Reshaping a minibinder for a Bradyrhizobium helix-turn-helix protein

The target was a helix-turn-helix protein from Bradyrhizobium: MRPRKPAYTLRLLARNVRERRLRKSWTQYDLADETGLRQALVSQVEAEKANPTLRSLHRIASALGVQVAELLLPQGTVLARGTKPAARGGGKKSTKKAGSPAKSRPR

The starting design was a 70-residue minibinder: SREELKREYERALEDTRLWAEWQREERERRKAAAEAAGDPAAVKEAEEEEDEDEAWQAIIEILERIIRRL

Predicted starting complex, target first:
Amino acid sequence: MRPRKPAYTLRLLARNVRERRLRKSWTQYDLADETGLRQALVSQVEAEKANPTLRSLHRIASALGVQVAELLLPQGTVLARGTKPAARGGGKKSTKKAGSPAKSRPR
Amino acid sequence: SREELKREYERALEDTRLWAEWQREERERRKAAAEAAGDPAAVKEAEEEEDEDEAWQAIIEILERIIRRL
């Protein structure tokens, strides 16, 4: 039995890893050293030939300063992880009840 | 176009689900082989990797949330 390979996502991973590694001016050896992975694995990831474990993906993402999800999406995707804490406490919803719905029903 | 972007993200999500499933099946196969071989250390190693299933689901949930915002 042969499950279908996630070829599209493997290609996205390869492109994202290479782009972000190059932004840091890192060789594949530098990325391997930072992640603790073998250079051959890093090379195979960038060649779309590897099936890295999730643990390896987390090591790569951590070294590159991104989340794993960013490596699995089209190039140029930026997760806004640090821009909006879910709890925007003090202004959680100033009331809009003066706002819209009730007053637009006079007709 | 937003529709083209959404389709690309949905394709990536679908492939990521396939990847998570592939990894889970590989782990189950390794665990079964370790059990058949009577290798308790290998069974334990495979069991410790079972939390990766939850980690894959967390990634999938992130992708789903992104797509819902498109």

All structures and outcomes here were computed, with predicted complexes judged at their interface, and none was measured.

The first round made the replacements Y9L, R11M and E52V, and ranked lower than the start. The binder's Tyr9 had rested against the target's Leu73, Pro74 and Thr77, hydrogen bonding to the last. Leucine gave up that bond and Leu73, while the other new side chains kept their predecessors' packing partners.

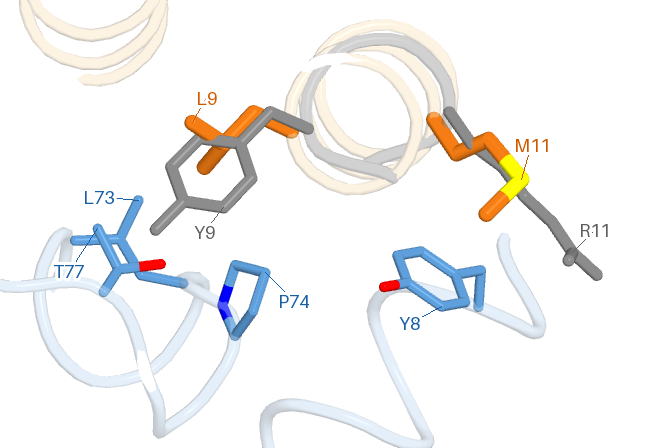
Y9L and R11M near the target's Tyr8, Leu73, Pro74 and Thr77, with old side chains gray, new ones orange and target residues blue. The close-ups each come from a single predicted structure, whose polar contacts are dashed; the text counts only contacts that most of the models share.

With Y9F, L18M and E25D, the ranking held about level, and the start stayed in place. Phenylalanine preserved tyrosine's packing without the hydrogen bond to the target's Thr77, suggesting that bond was dispensable. The other replacements reached the target's N-terminal loop around Pro3.

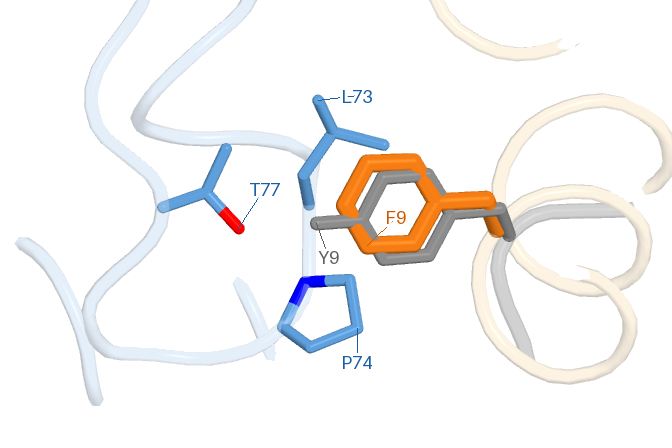
Y9F beside the target's Leu73, Pro74 and Thr77.

E8A, E14D and D15N also left the ranking much as it was, and were dropped. The binder's positions 8 and 14 had little or no contact with the target. Its Asn15 packed as aspartate had and still hydrogen bonded to the target's backbone at Ala7 and Tyr8, though no longer at Thr9.

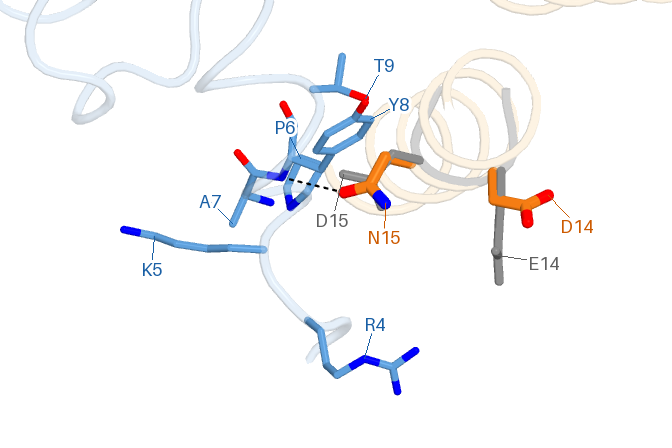
D15N and E14D with the target's Arg4 through Thr9.

Next came E8R, Y9V and A12V, which ranked higher and became the best design so far. In the binder's first helix, Arg8 lay against the target's Tyr8 and Pro74, which glutamate had only grazed. Valine at 9 held just Leu73, but valine at 12 added the target's Leu72 to alanine's contact with Tyr8. Fuller coverage of this nonpolar patch may have helped, though no single replacement could be credited.

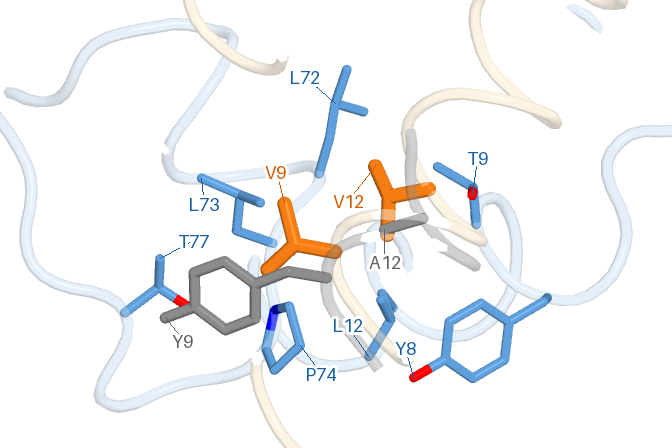
A12V and Y9V among the target's Tyr8, Leu72, Leu73, Pro74 and Thr77.

W19M, E21R and E52D ranked about even with that design and were not kept. The binder's Trp19 had spread across the target's Pro6, Thr9, Leu10, Pro52, Leu57 and Leu72 and hydrogen bonded to Asn51. Methionine retained only Pro6, and the contacts did not explain why this cost so little.

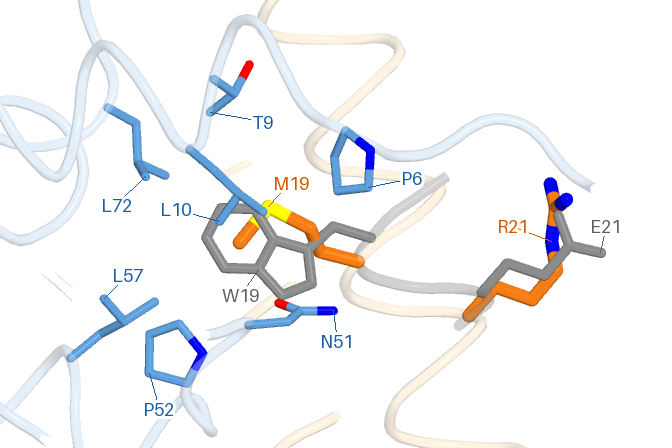
W19M and E21R with the target's Pro6, Thr9, Leu10, Asn51, Pro52 and Leu57.

A round of R8L, D15N and L63E ranked lower. The binder took a different pose, its Asn15 bonding to the target's Arg4 backbone instead of Thr9. In the second helix, position 63 traded packing on the target's Leu73 for a hydrogen bond to Thr9, perhaps because a charged group suited that greasy spot poorly.

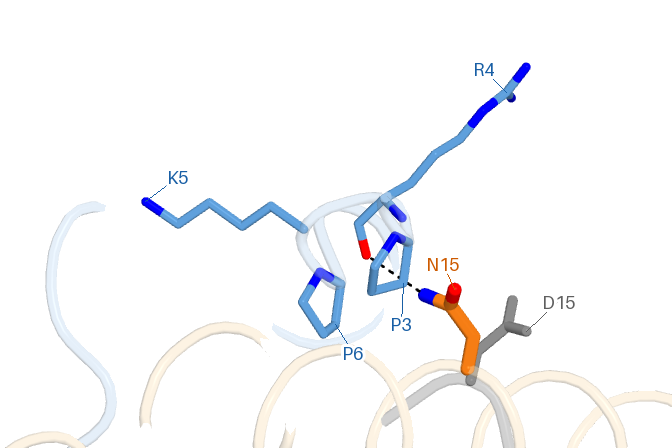
D15N near the target's Pro3 through Pro6, with the old binder laid onto the new pose.

L5F, E26M, E52R and A55Q together ranked lower too. The binder's Glu52 had accepted hydrogen bonds from the target's backbone at Leu54 and Arg55. Arginine lost them and put a positive charge near the target's Arg55, a likely source of repulsion. The binder's Gln55 also loosened alanine's contact with Leu54.

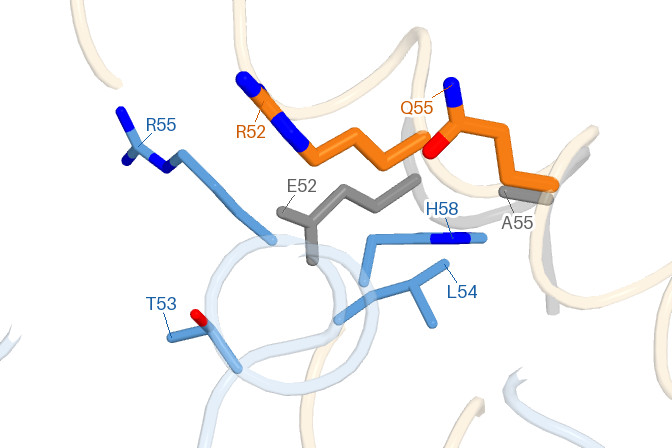
E52R and A55Q by the target's Thr53, Leu54, Arg55 and His58.

The ranking fell much lower with R11A, E26L and L63Q. Alanine still touched the target's Tyr8, but glutamine exchanged packing on Leu73 for a hydrogen bond to the Leu72 backbone. The binder's Arg8 also lost Tyr8, and its Val12 lost Leu72, so the nonpolar patch seemed to have been disturbed.

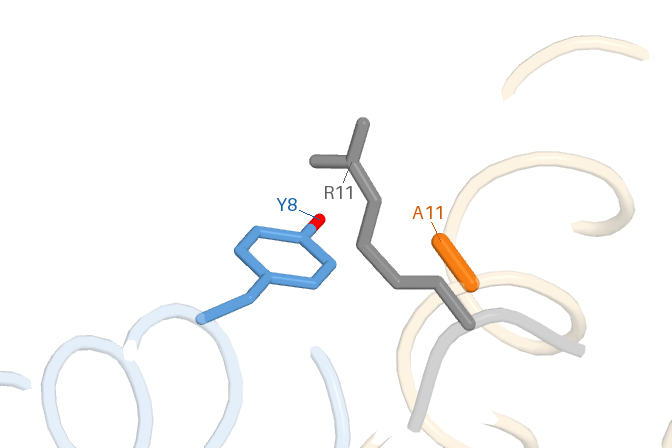
R11A next to the target's Tyr8.

R8K, R11K and L63M produced no real change in rank and were set aside. The lysines packed where the arginines had, and methionine covered the target's Leu72 as well as Leu73. Position 63 apparently tolerated a different shape when it stayed hydrophobic.

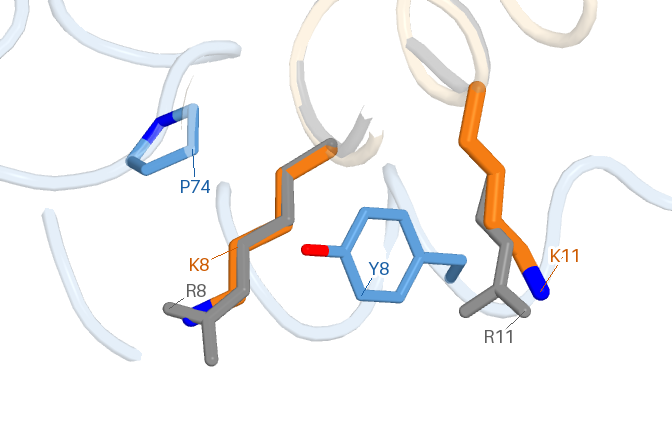
R8K and R11K with the target's Tyr8 and Pro74.

Combining D15N, W19M and Q23L ranked far lower. The complex could not be modelled reliably, so the new contacts were unknown. The first two replacements had each appeared in a level round, while leucine could not supply the hydrogen bonds from the binder's Gln23 side chain to the target's Asn51 and Pro52. That loss, or the combined weakening of neighboring anchors, may have been responsible.

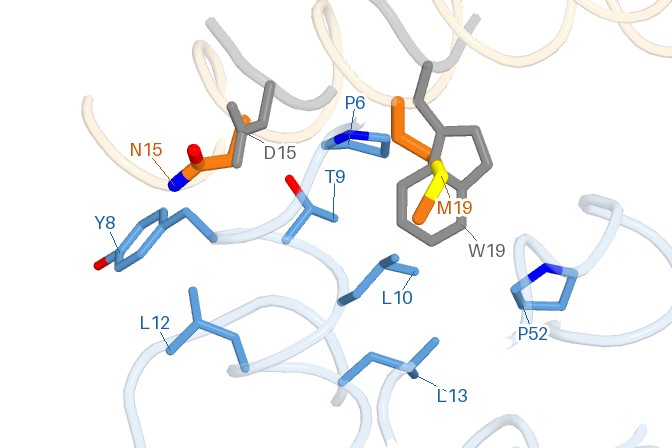
W19M and D15N near the target's Pro6, Tyr8, Thr9, Leu10 and Pro52.

Q23N, E52N and L63D likewise ranked much lower. The shorter Asn23 of the binder still bonded to the target's Asn51 side chain but missed the backbone. Its Asn52 lost the backbone bonds to Leu54 and Arg55, and its Asp63 hardly reached Leu73. Any of these losses could have contributed.

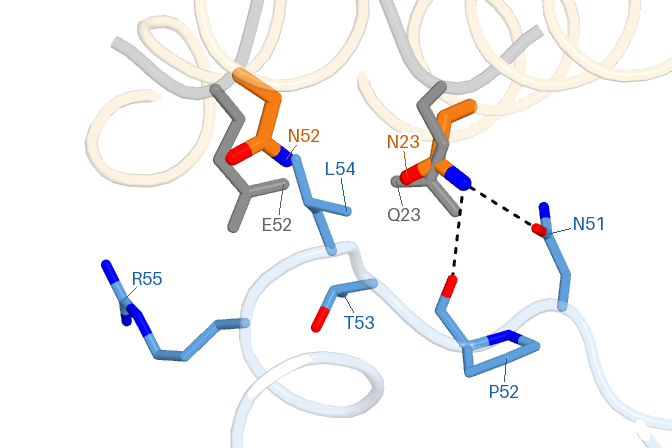
Q23N and E52N along the target's Asn51 through Arg55.

The round with R11E, W22L and E52D ranked higher, and all three were carried forward. The binder's Asp52 swapped backbone hydrogen bonds for a salt bridge with the target's Arg55. Its Leu22 made less contact than tryptophan, but its Leu18 now met the target's Arg4 and Lys5. Making position 11 negative may also have suited this positively charged target. E52D had earlier formed no salt bridge, so its effect seemed to depend on context.

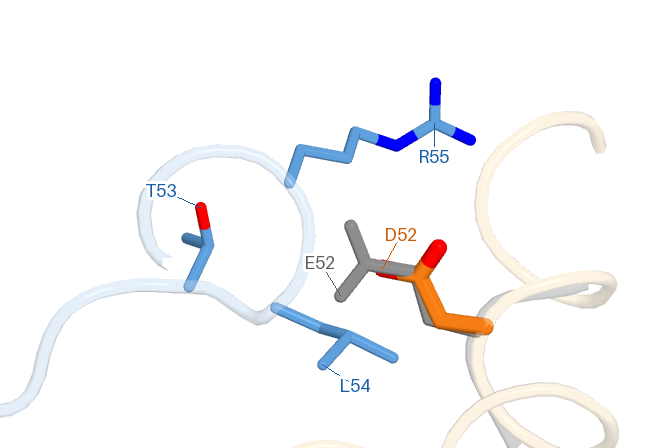
E52D beside the target's Thr53, Leu54 and Arg55.

V12P, L18I, E21R and I62L ranked far lower. Proline shifted from the target's Leu72 to Leu73, and isoleucine at 18 lost the target's Lys5. These modest changes hardly explained the drop, but proline lacks the backbone hydrogen a helix needs and may have strained the binder's first helix.

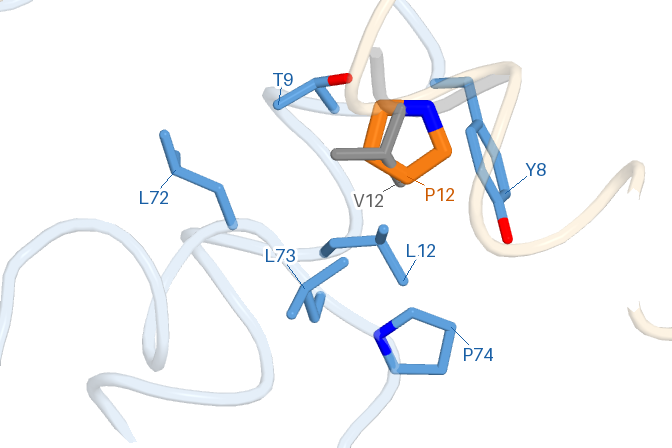
V12P among the target's Tyr8, Leu72, Leu73 and Pro74.

With E11L, D15P and L63D, the design again ranked much lower. No trustworthy pose emerged. Proline could not reproduce the hydrogen bonds from the binder's Asp15 to the target's Thr9, and aspartate put a charge where leucine had packed on the target's Leu73, both plausible causes.

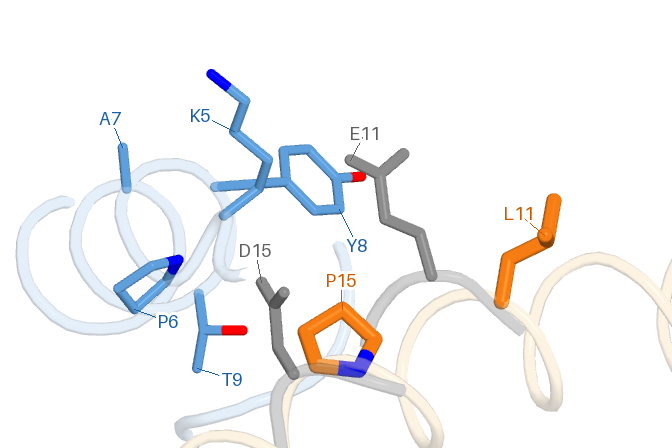
D15P and E11L with the target's Lys5 through Thr9.

W19M, E21R, A55G and I62L ranked higher, giving a new best design so far. The binder's Met19 contacted the target's Pro6, Thr9 and Asn51, giving up Leu10, Pro52 and Leu57. Its Gly55 and Leu62 only brushed the target, and its Arg21 made no lasting contact. Meanwhile, the binder's Gln23 gained packing on Thr53 and its Trp56 on Leu57. Smaller side chains may have let the helices settle differently, but methionine's mixed history argued against crediting it alone.

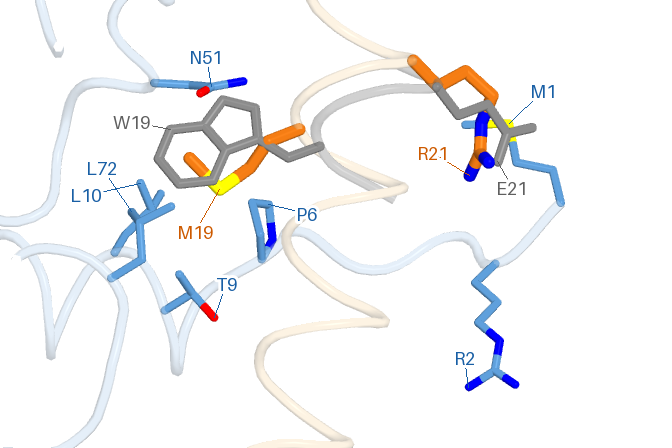
W19M and E21R with the target's Pro6, Thr9, Leu10, Asn51 and Leu72.

D15N, E49M, I59L and L62F ranked far lower. The binder's Asn15 kept its bonds to the target's Thr9, while its Leu59 left Val68 for Ala69, where Phe62 also packed. The binder's Arg21 came close to the target's like-charged Arg4. Poorer fit or repulsion was possible, but the contacts did not clearly account for so large a fall.

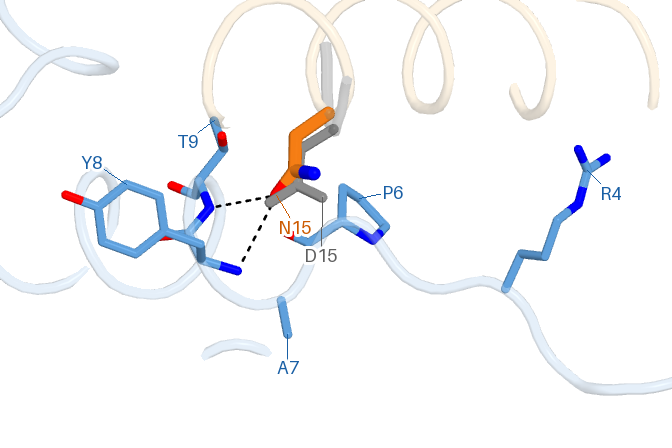
D15N near the target's Arg4, Pro6, Ala7, Tyr8 and Thr9.

After E11I, D52E and L62I, the rank was essentially unchanged, and none was adopted. The binder's Ile11 still lay on the target's Tyr8. Its Glu52 exchanged the Arg55 salt bridge for backbone bonds to Leu54 and Arg55, suggesting that either acid could serve.

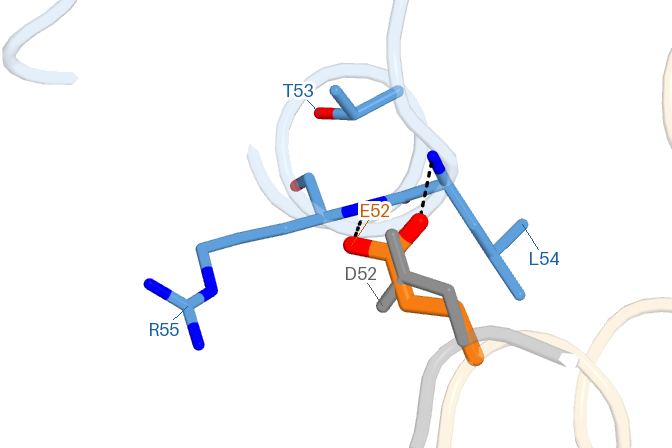
D52E alongside the target's Thr53, Leu54 and Arg55.

The best design overall came from the W19M, E21R, A55G and I62L round and ranked far higher than the start, with a confidently predicted interface. It also carried E8R, Y9V, A12V, R11E, W22L and E52D.

Its sequence was: SREELKRRVEEVLEDTRLMARLQREERERRKAAAEAAGDPAAVKEAEEEEDDDEGWQAIIELLERIIRRL

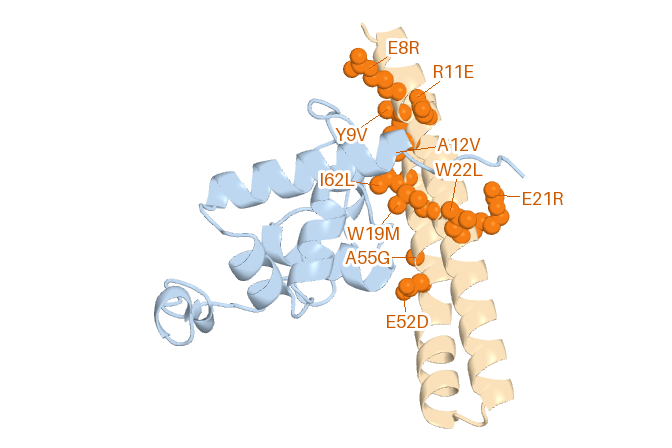
The whole final complex, with the target pale blue, the binder pale orange and side chains that differ from the start as orange spheres.

For this target, the predictions favored nonpolar coverage of its Tyr8, Leu72 and Leu73, supplied by valines at binder positions 9 and 12 and leucine or methionine at 63. Long side chains at binder positions 8 and 11 also lay on Tyr8. The binder's Trp56, Ile59 and Ile66 were never cleanly tested: Ile59 was replaced only in a combined round, and the other two not at all. In the models, they covered the target's Leu54, Leu57, Val68 and Leu79.

The favored polar anchors were the binder's Asp15 for the target's Thr9, its Gln23 for the loop around Asn51, and an acid at 52 facing Leu54 and Arg55. Asparagine at 15 was tolerated once but otherwise appeared in lower-ranked designs, and position 19 could take tryptophan or methionine, depending on its surroundings. Although replacements always came in groups, the predictions argued against polar or charged residues at binder position 63, proline at 12 or 15, losing glutamine at 23, and a neutral or positive side chain at 52.